# Editing a minibinder against a bacterial glutathione peroxidase

The target is a bacterial glutathione peroxidase, from a family of enzymes that reduce peroxides. The site is built mostly from loops, which present a tryptophan, methionines and prolines among polar groups.

Target sequence: MSDSESPVVLTGTMNRLNGSPQDLGEFLGNVTLVVNTASKCGLTPQFEGLQAIYSQKKEEGFTVLGFPANDFMEQEPGSTDEIAEFCQINYGVEFPMFEKTTVVGEEANPLFASLADLSEQPEWNFAKYLIDRDGRLVAKFPAPMNPDDEELVTAIEEALSA

The starting binder, 80 residues long: SHLYKMSEKQQKEFKKRALEILDNDPKVTKKDRKQIEKRLDKLLGGGGKVSYADIVKLFKDHKHNLDAVEKLLILLHKMQ

Modelled complex:
């Protein structure tokens, strides 16, 4: 299947942490890293690396979309307000964060359902999906891979240059 | 899905380190330890092709072992 025939996954509307509706199509034109997150996880320190790469590359048309999820052993139990406070206070997160949502199984939100069909559903907190400027899935990266990993950074840079 | 293929030597090292992680985790009971090792042996006996999802599946029915799951995921990643 050619890239021009691949489905656009950045469609529809999802709510930001503050409750405001966000049209995902507004991120088209950016290279986007979609990440399912948790605040009560051993991998939660990855927020620091995600913020760092966002800050470093946002002027090149790069963004991160964080989707808090409680699917993996209830490691995101807090309310939307508690999640927002945690991210700001502990990691200074400035990239878009969304309301808590389901990311695996039959109840997965439409974005993650599409990602699962095209690749595979998240295996754990902090799975990462790289989306090109046309809103099409490029690759999935595993949960334990840190955001500064050379493989991930290279893939992001290649997508930005395409 | 992504599969990391380990040599026989890497499989022995992975198992050794994985069992050390389980043995050092206070939430891993003797029953947990025995069942997870059995599953790990079966997984490694399939030629050393191991996905991250396979690691999570080792802990099916062991939801109290969250720290161990994450440490084994990190171990698999480091051995690539």
């Amino acid at each position: 299947m050619s890239d021009s025939e691949s489905p656009v996954v950045l469609t529809g509307t999802m709510n930001r942490l503050n409750g405001s509706p966000q049209d995902l199509g507004e991120f088209l034109g950016n290279v986007t890293l979609v990440v399912n997150t948790a605040s009560k996880c051993g991998l939660t320190p990855q927020f620091e690396g995600l913020q760092a790469i966002y800050s470093q590359k946002k002027e090149e048309g790069f963004t991160v979309l964080g989707f808090p999820a409680n699917d993996f052993m209830e490691q995101e139990p807090g309310s939307t307000d508690e999640i927002a406070e945690f991210c700001q206070i502990n990691y200074g997160v400035e990239f878009p964060m969304f309301e808590k949502t389901t990311v695996v199984g039959e109840e997965a939100n439409p974005l993650f359902a599409s990602l699962a069909d095209l690749s595979e559903q998240p295996e754990w907190n902090f799975a990462k999906y790289l989306i090109d400027r046309d809103g099409r899935l490029v690759a999935k990266f595993p949960a334990p891979m840190n955001p500064d990993d050379e493989e991930l950074v290279t893939a992001i840079e290649e997508a930005l240059s395409a | 899905s992504h599969l990391y293929k380990m040599s026989e030597k890497q499989q022995k090292e992975f198992k050794k380190r994985a069992l050390e992680i389980l043995d050092n985790d206070p939430k891993v009971t003797k029953k947990d330890r025995k069942q997870i090792e059995k599953r790990l042996d079966k997984l490694l006996g399939g030629g050393g092709k191991v996905s991250y999802a396979d690691i999570v599946k080792l802990f099916k029915d062991h939801k109290h072992n969250l720290d161990a799951v994450e440490k084994l995921l990190i171990l698999l990643h480091k051995m690539q």

Every structure here is computed, and every verdict on binding comes from a prediction about the interface, with nothing measured.

The binder meets the target with its third and fourth helices. Its Val56, Leu66, Val69, Glu70 and Leu73 gather around the target's Trp124, while its Tyr52 and His77 lie against the target's Pro144. Each design is made from and compared with the reference, the best design so far, which at first is the starting binder.

## Isoleucine in place of Val69

With isoleucine in place of Val69, computed binding holds steady. Both side chains rest against the target's Trp124 from helix 4, and the extra carbon finds no new partner. The reference keeps valine.

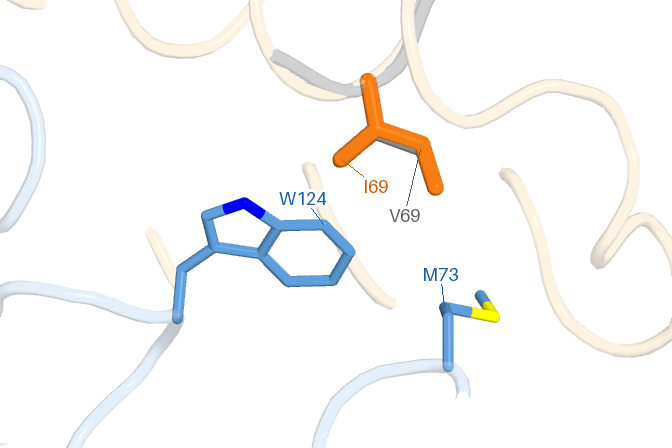
Isoleucine (orange) in place of Val69 (gray), with the target's Met73 and Trp124 in blue. Dashes in these pictures mark polar contacts in a single prediction; some don't hold up in repeat predictions, and the text doesn't count them.

## Tryptophan in place of Tyr52

Tryptophan in place of Tyr52 makes the design far less likely to bind, by the model. The tyrosine, on helix 3, lies against the target's Glu123, Pro142 and Pro144. The larger ring may not fit there, but the edited binder cannot be placed reliably enough to tell.

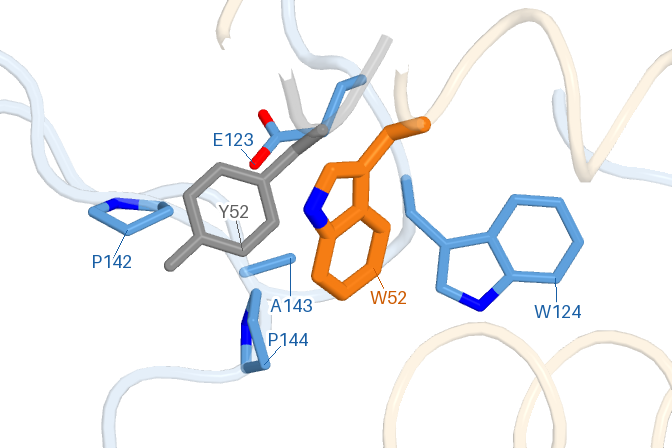
Tryptophan in place of Tyr52, near the target's Glu123, Pro142 and Pro144.

## Isoleucine in place of His77

Isoleucine in place of His77 sends computed binding down sharply. The histidine, on helix 4, meets the target's Pro144 and Met145, and without it the prediction finds no dependable arrangement. A branched aliphatic side chain may be a poor substitute for a flat, polar ring.

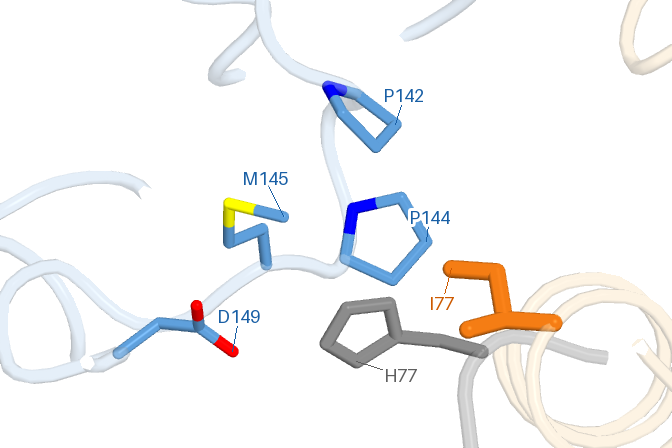
Isoleucine in place of His77, near the target's Pro144, Met145 and Asp149.

## Proline in place of Leu66

With proline in place of Leu66, computed binding goes up greatly, and this design becomes the reference. Leucine touches the target's Met73, Gln75 and Trp124, while proline keeps only Met73 and Trp124, so its own contacts do not explain the gain. Position 66 begins helix 4, where proline's constrained backbone is often welcome, and it may steady the helix against the target.

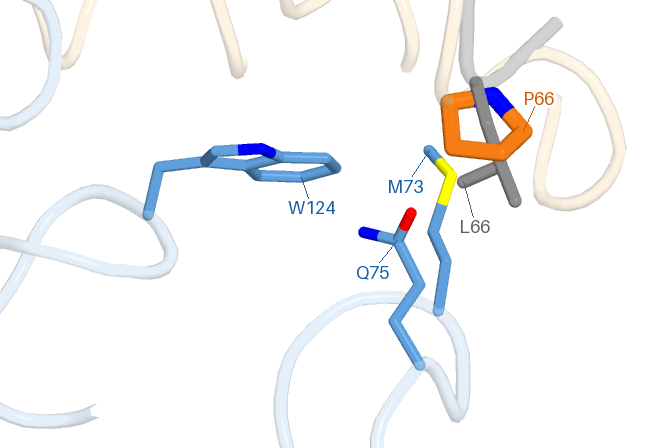
Proline in place of Leu66, with the target's Met73, Gln75 and Trp124.

## Glutamine, leucine and leucine at 66, 69 and 74

This design has glutamine in place of Pro66 and leucines in place of Val69 and Ile74, and it is less likely to bind, by the model. Gln66 only grazes the target's Met73 and Gln75, Leu69 stays on Trp124, and position 74 shifts from the target's Leu43 to Pro144. The binder's Glu70 also loses the target's Cys41. Removing proline is a plausible cause, but the edits cannot be separated.

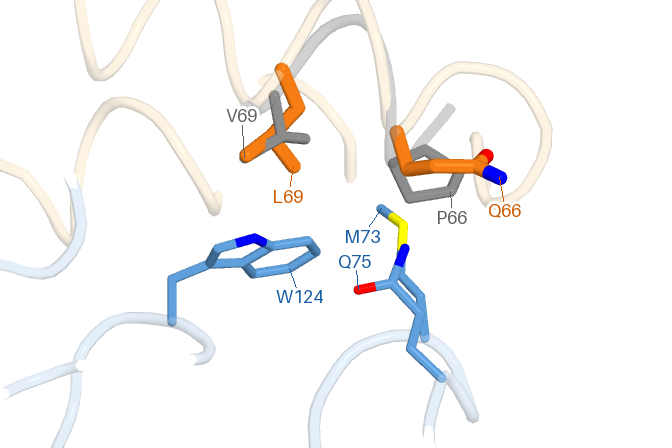
Glutamine in place of Pro66 and leucine in place of Val69, by the target's Met73, Gln75 and Trp124.

## Tryptophan in place of Glu70

Tryptophan in place of Glu70 lowers computed binding. From helix 4, the glutamate touches the target's Cys41 and Trp124, and hydrogen-bonds to Gln75, Trp124 and the backbone of Gly42. Tryptophan merely leans on Gly42 and Leu43, and the binder's Pro66 loses Trp124. Bulk seems unable to replace those hydrogen bonds.

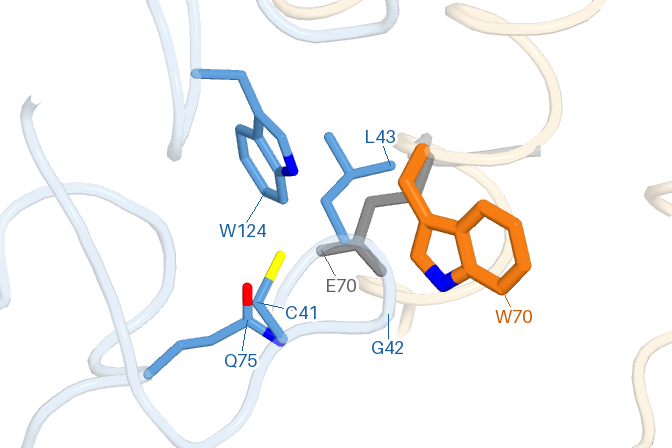
Tryptophan in place of Glu70, among the target's Cys41, Gly42, Leu43, Gln75 and Trp124.

## Tyrosine in place of Val56

With tyrosine in place of Val56, computed binding goes down. Valine reaches the target's Trp124 from helix 3, and tyrosine adds the target's Phe72 and Met73. However, the binder's Glu70 loses its hydrogen bond to Gln75, and its Ile74 leaves Leu43. The ring appears to win local contact by disturbing the fit elsewhere.

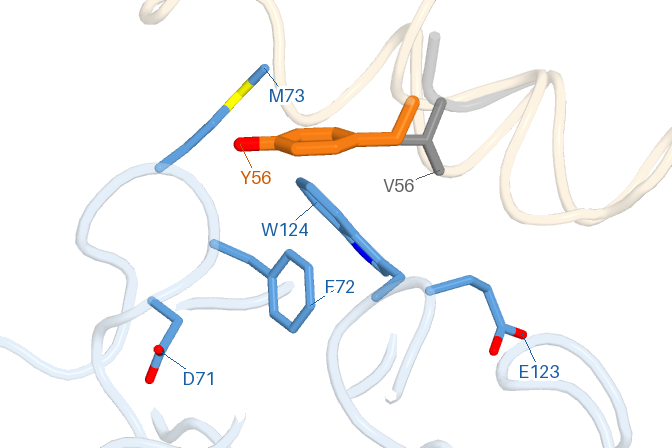
Tyrosine in place of Val56, with the target's Phe72, Met73 and Trp124.

## Valine in place of Leu73

Valine in place of Leu73 leaves the design much less likely to bind, by the model. Leucine, on helix 4, bridges the target's Trp124 and Pro144, whereas the shorter valine reaches only Pro144. The binder's Val69 picks up the target's Met73, apparently too little to make up for the broken bridge.

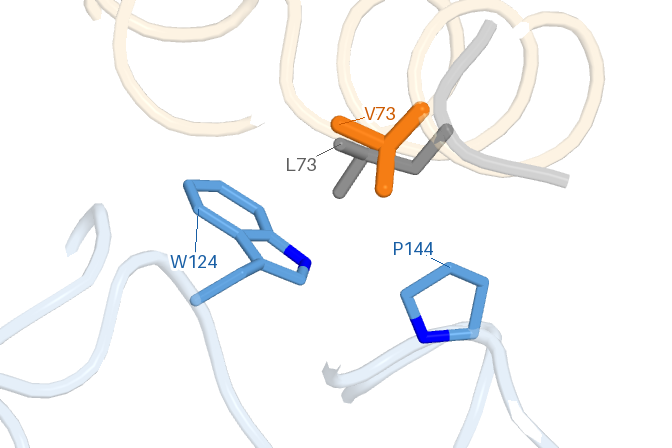
Valine in place of Leu73, with the target's Trp124 and Pro144.

## Alanine in place of Tyr52

With alanine in place of Tyr52, computed binding is about unchanged. Alanine keeps the target's Glu123 and gives up Pro142 and Pro144, which suggests that the ring's contacts with these prolines are dispensable. Tyrosine stays in the reference.

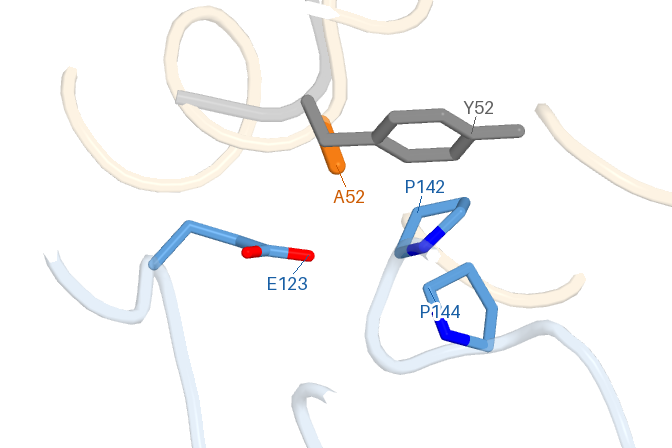
Alanine in place of Tyr52, beside the target's Glu123, Pro142 and Pro144.

## Phenylalanine in place of Leu73

Phenylalanine in place of Leu73 brings computed binding down steeply. Where leucine spans the target's Trp124 and Pro144, the aromatic variant yields no trustworthy complex to inspect. Taken with valine, this suggests a space that is particular about size and shape.

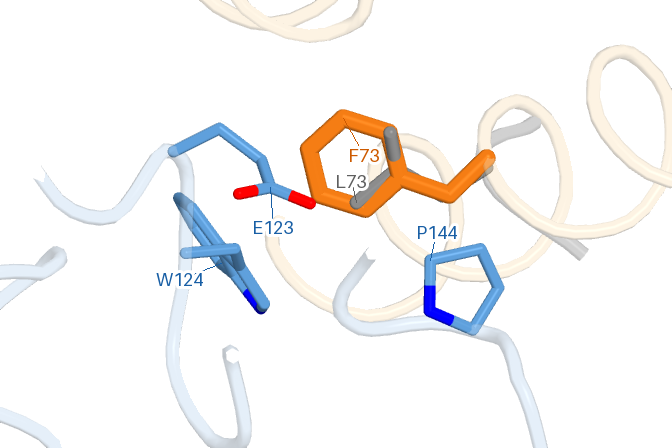
Phenylalanine in place of Leu73, near the target's Glu123, Trp124 and Pro144.

## Asparagine in place of Tyr52

A design with asparagine in place of Tyr52 is less likely to bind, by the model. Asparagine touches and hydrogen-bonds to the target's Glu123 but loses Pro142 and Pro144. Alanine loses those prolines harmlessly, so the cost may lie in the amide itself, perhaps in shedding its water.

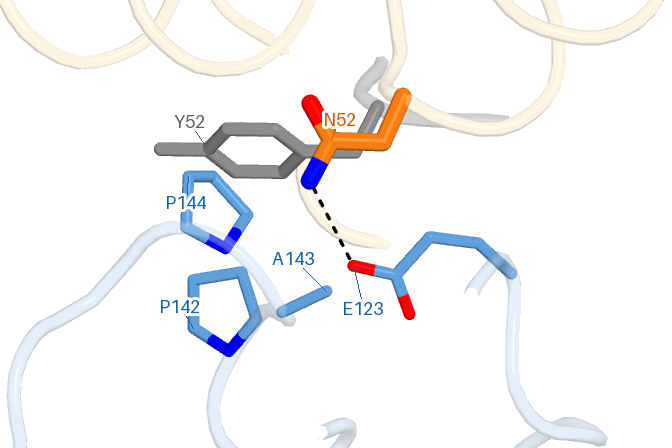
Asparagine in place of Tyr52, with the target's Glu123, Pro142 and Pro144.

## Aspartate in place of Glu70

With aspartate in place of Glu70, computed binding drops. Aspartate keeps the charge and the hydrogen bonds to the target's Gly42 backbone and Trp124. It loses the bond to Gln75, and nestles against Gly42 instead of Cys41 and Trp124. Glutamate's extra carbon probably provides the reach to serve all these partners.

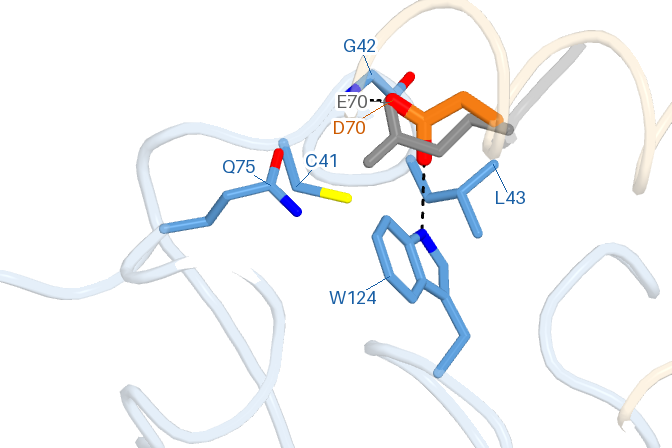
Aspartate in place of Glu70, among the target's Cys41, Gly42, Gln75 and Trp124.

## Methionine, isoleucine and leucine at 2, 63 and 66

Methionine in place of His2, isoleucine in place of Lys63 and leucine in place of Pro66 together send computed binding far down. In the binder's loops, position 2 loses the target's Pro142, while position 63 settles more firmly on Met73. Leu66 only brushes that methionine, and the binder's Glu70 loses the target's Cys41 and Gln75. The result fits proline's earlier advantage over leucine, though the other edits may contribute.

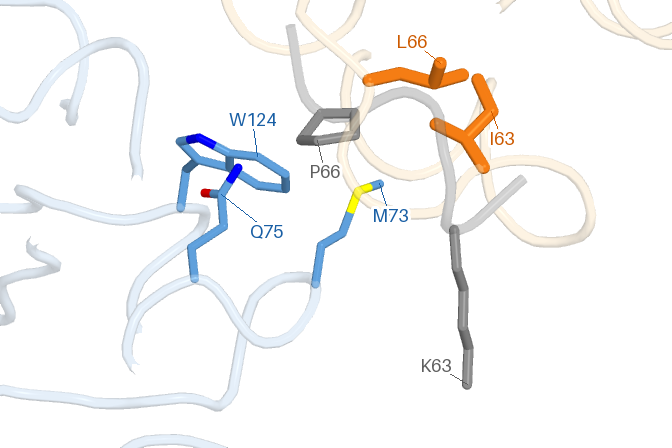
Leucine in place of Pro66 and isoleucine in place of Lys63, by the target's Met73, Gln75 and Trp124.

## Histidine, glutamine and tryptophan at 53, 59 and 77

With histidine in place of Ala53, glutamine in place of Phe59 and tryptophan in place of His77, the design is less likely to bind, by the model. On helix 3, His53 meets the target's Gln121 and Glu123, hydrogen-bonding to the former's backbone, while Gln59 loses a faint touch on Met73. Trp77 covers the target's Pro144, Met145, Asn146 and Asp149 but lacks histidine's hydrogen bond to Asp149. Wider contact does not help here, and no single edit can be blamed.

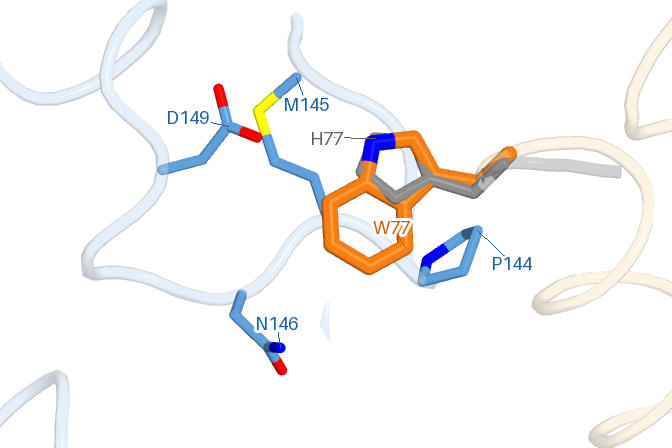
Tryptophan in place of His77, with the target's Pro144, Met145, Asn146 and Asp149.

## Glutamate in place of Ile74

Glutamate in place of Ile74 leaves computed binding about level, and the reference stands. Isoleucine sits against the target's Leu43, while glutamate only skims Leu43 and Pro144. This hydrophobic contact from helix 4 seems to matter little.

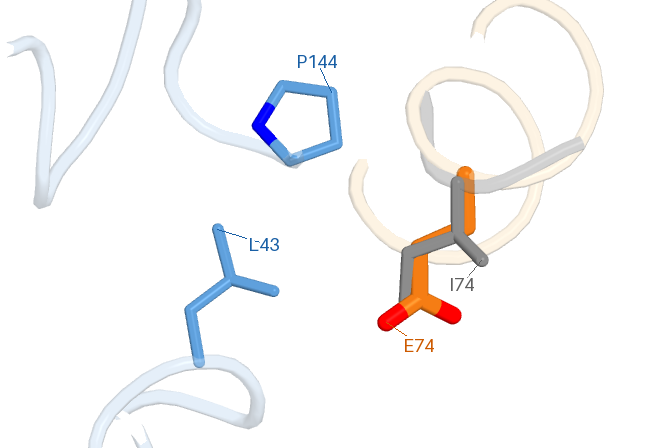
Glutamate in place of Ile74, near the target's Leu43 and Pro144.

## Alanine, leucine and phenylalanine at 57, 65 and 72

With alanine in place of Lys57, leucine in place of Asn65 and phenylalanine in place of Leu72, computed binding goes up, and all three edits enter the reference. Binder positions 57 and 72, on helices 3 and 4, have no lasting target contact before or after. Loop position 65 still just brushes the target's Met73, which the binder's Val69 now meets. The helices may settle differently, but no individual edit can be credited.

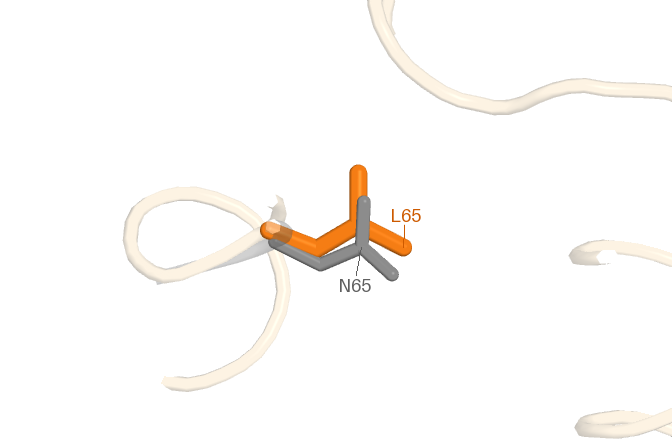
Leucine in place of Asn65, with no target residue close enough to draw.

## Phenylalanine in place of Leu76

Phenylalanine in place of Leu76 makes the design more likely to bind, by the model, and it becomes the reference. Neither side chain at this helix 4 position stays in touch with the target, so contacts offer no explanation. Better packing within the binder is one possibility.

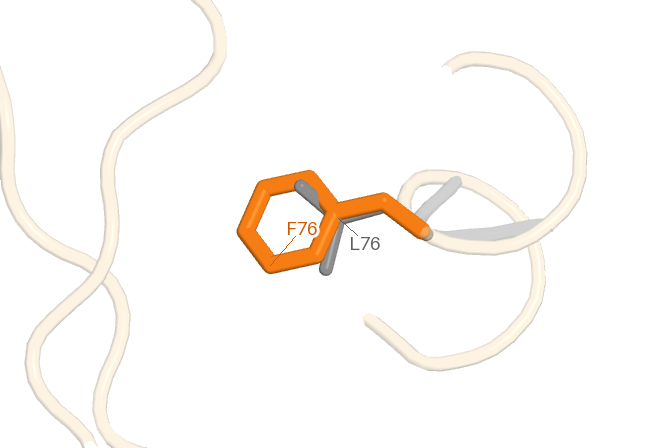
Phenylalanine in place of Leu76, with no target residue near enough to show.

## The resulting design

The best design in the series has this sequence: SHLYKMSEKQQKEFKKRALEILDNDPKVTKKDRKQIEKRLDKLLGGGGKVSYADIVALFKDHKHLPDAVEKFLILFHKMQ

It differs from the start by Ala57, Leu65, Pro66, Phe72 and Phe76. By the model, it is far more likely to bind than the starting binder, and its interface is predicted with confidence.

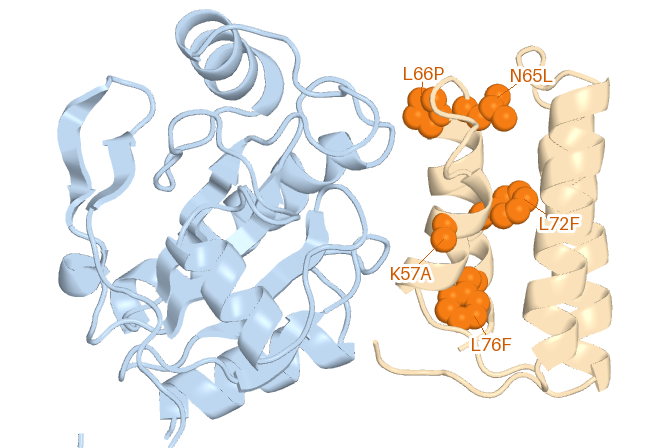
The whole final complex, with the target pale blue, the binder pale orange and the side chains that differ from the start as orange spheres.

## What this target wants from a binder

The predictions favor compact hydrophobic side chains around the target's Trp124 and Met73. On the binder, that means valine over tyrosine at 56, proline at 66, and valine or isoleucine at 69. Leucine at 73 links the target's Trp124 to Pro144, and both valine and phenylalanine cost a great deal of computed binding there.

They also favor glutamate at binder position 70, long enough to hydrogen-bond to the target's Gly42, Gln75 and Trp124, and histidine at 77 against the target's Pro144 and Met145. There is more freedom at 74, which accepts isoleucine or glutamate, and some at 52, where tyrosine or alanine serves but tryptophan and asparagine are best avoided.

Larger rings at the interface lower computed binding in every design that tries them, even when they add contacts. The phenylalanines that the predictions favor sit off the interface, at binder position 76 and, in company with Ala57 and Leu65, at 72.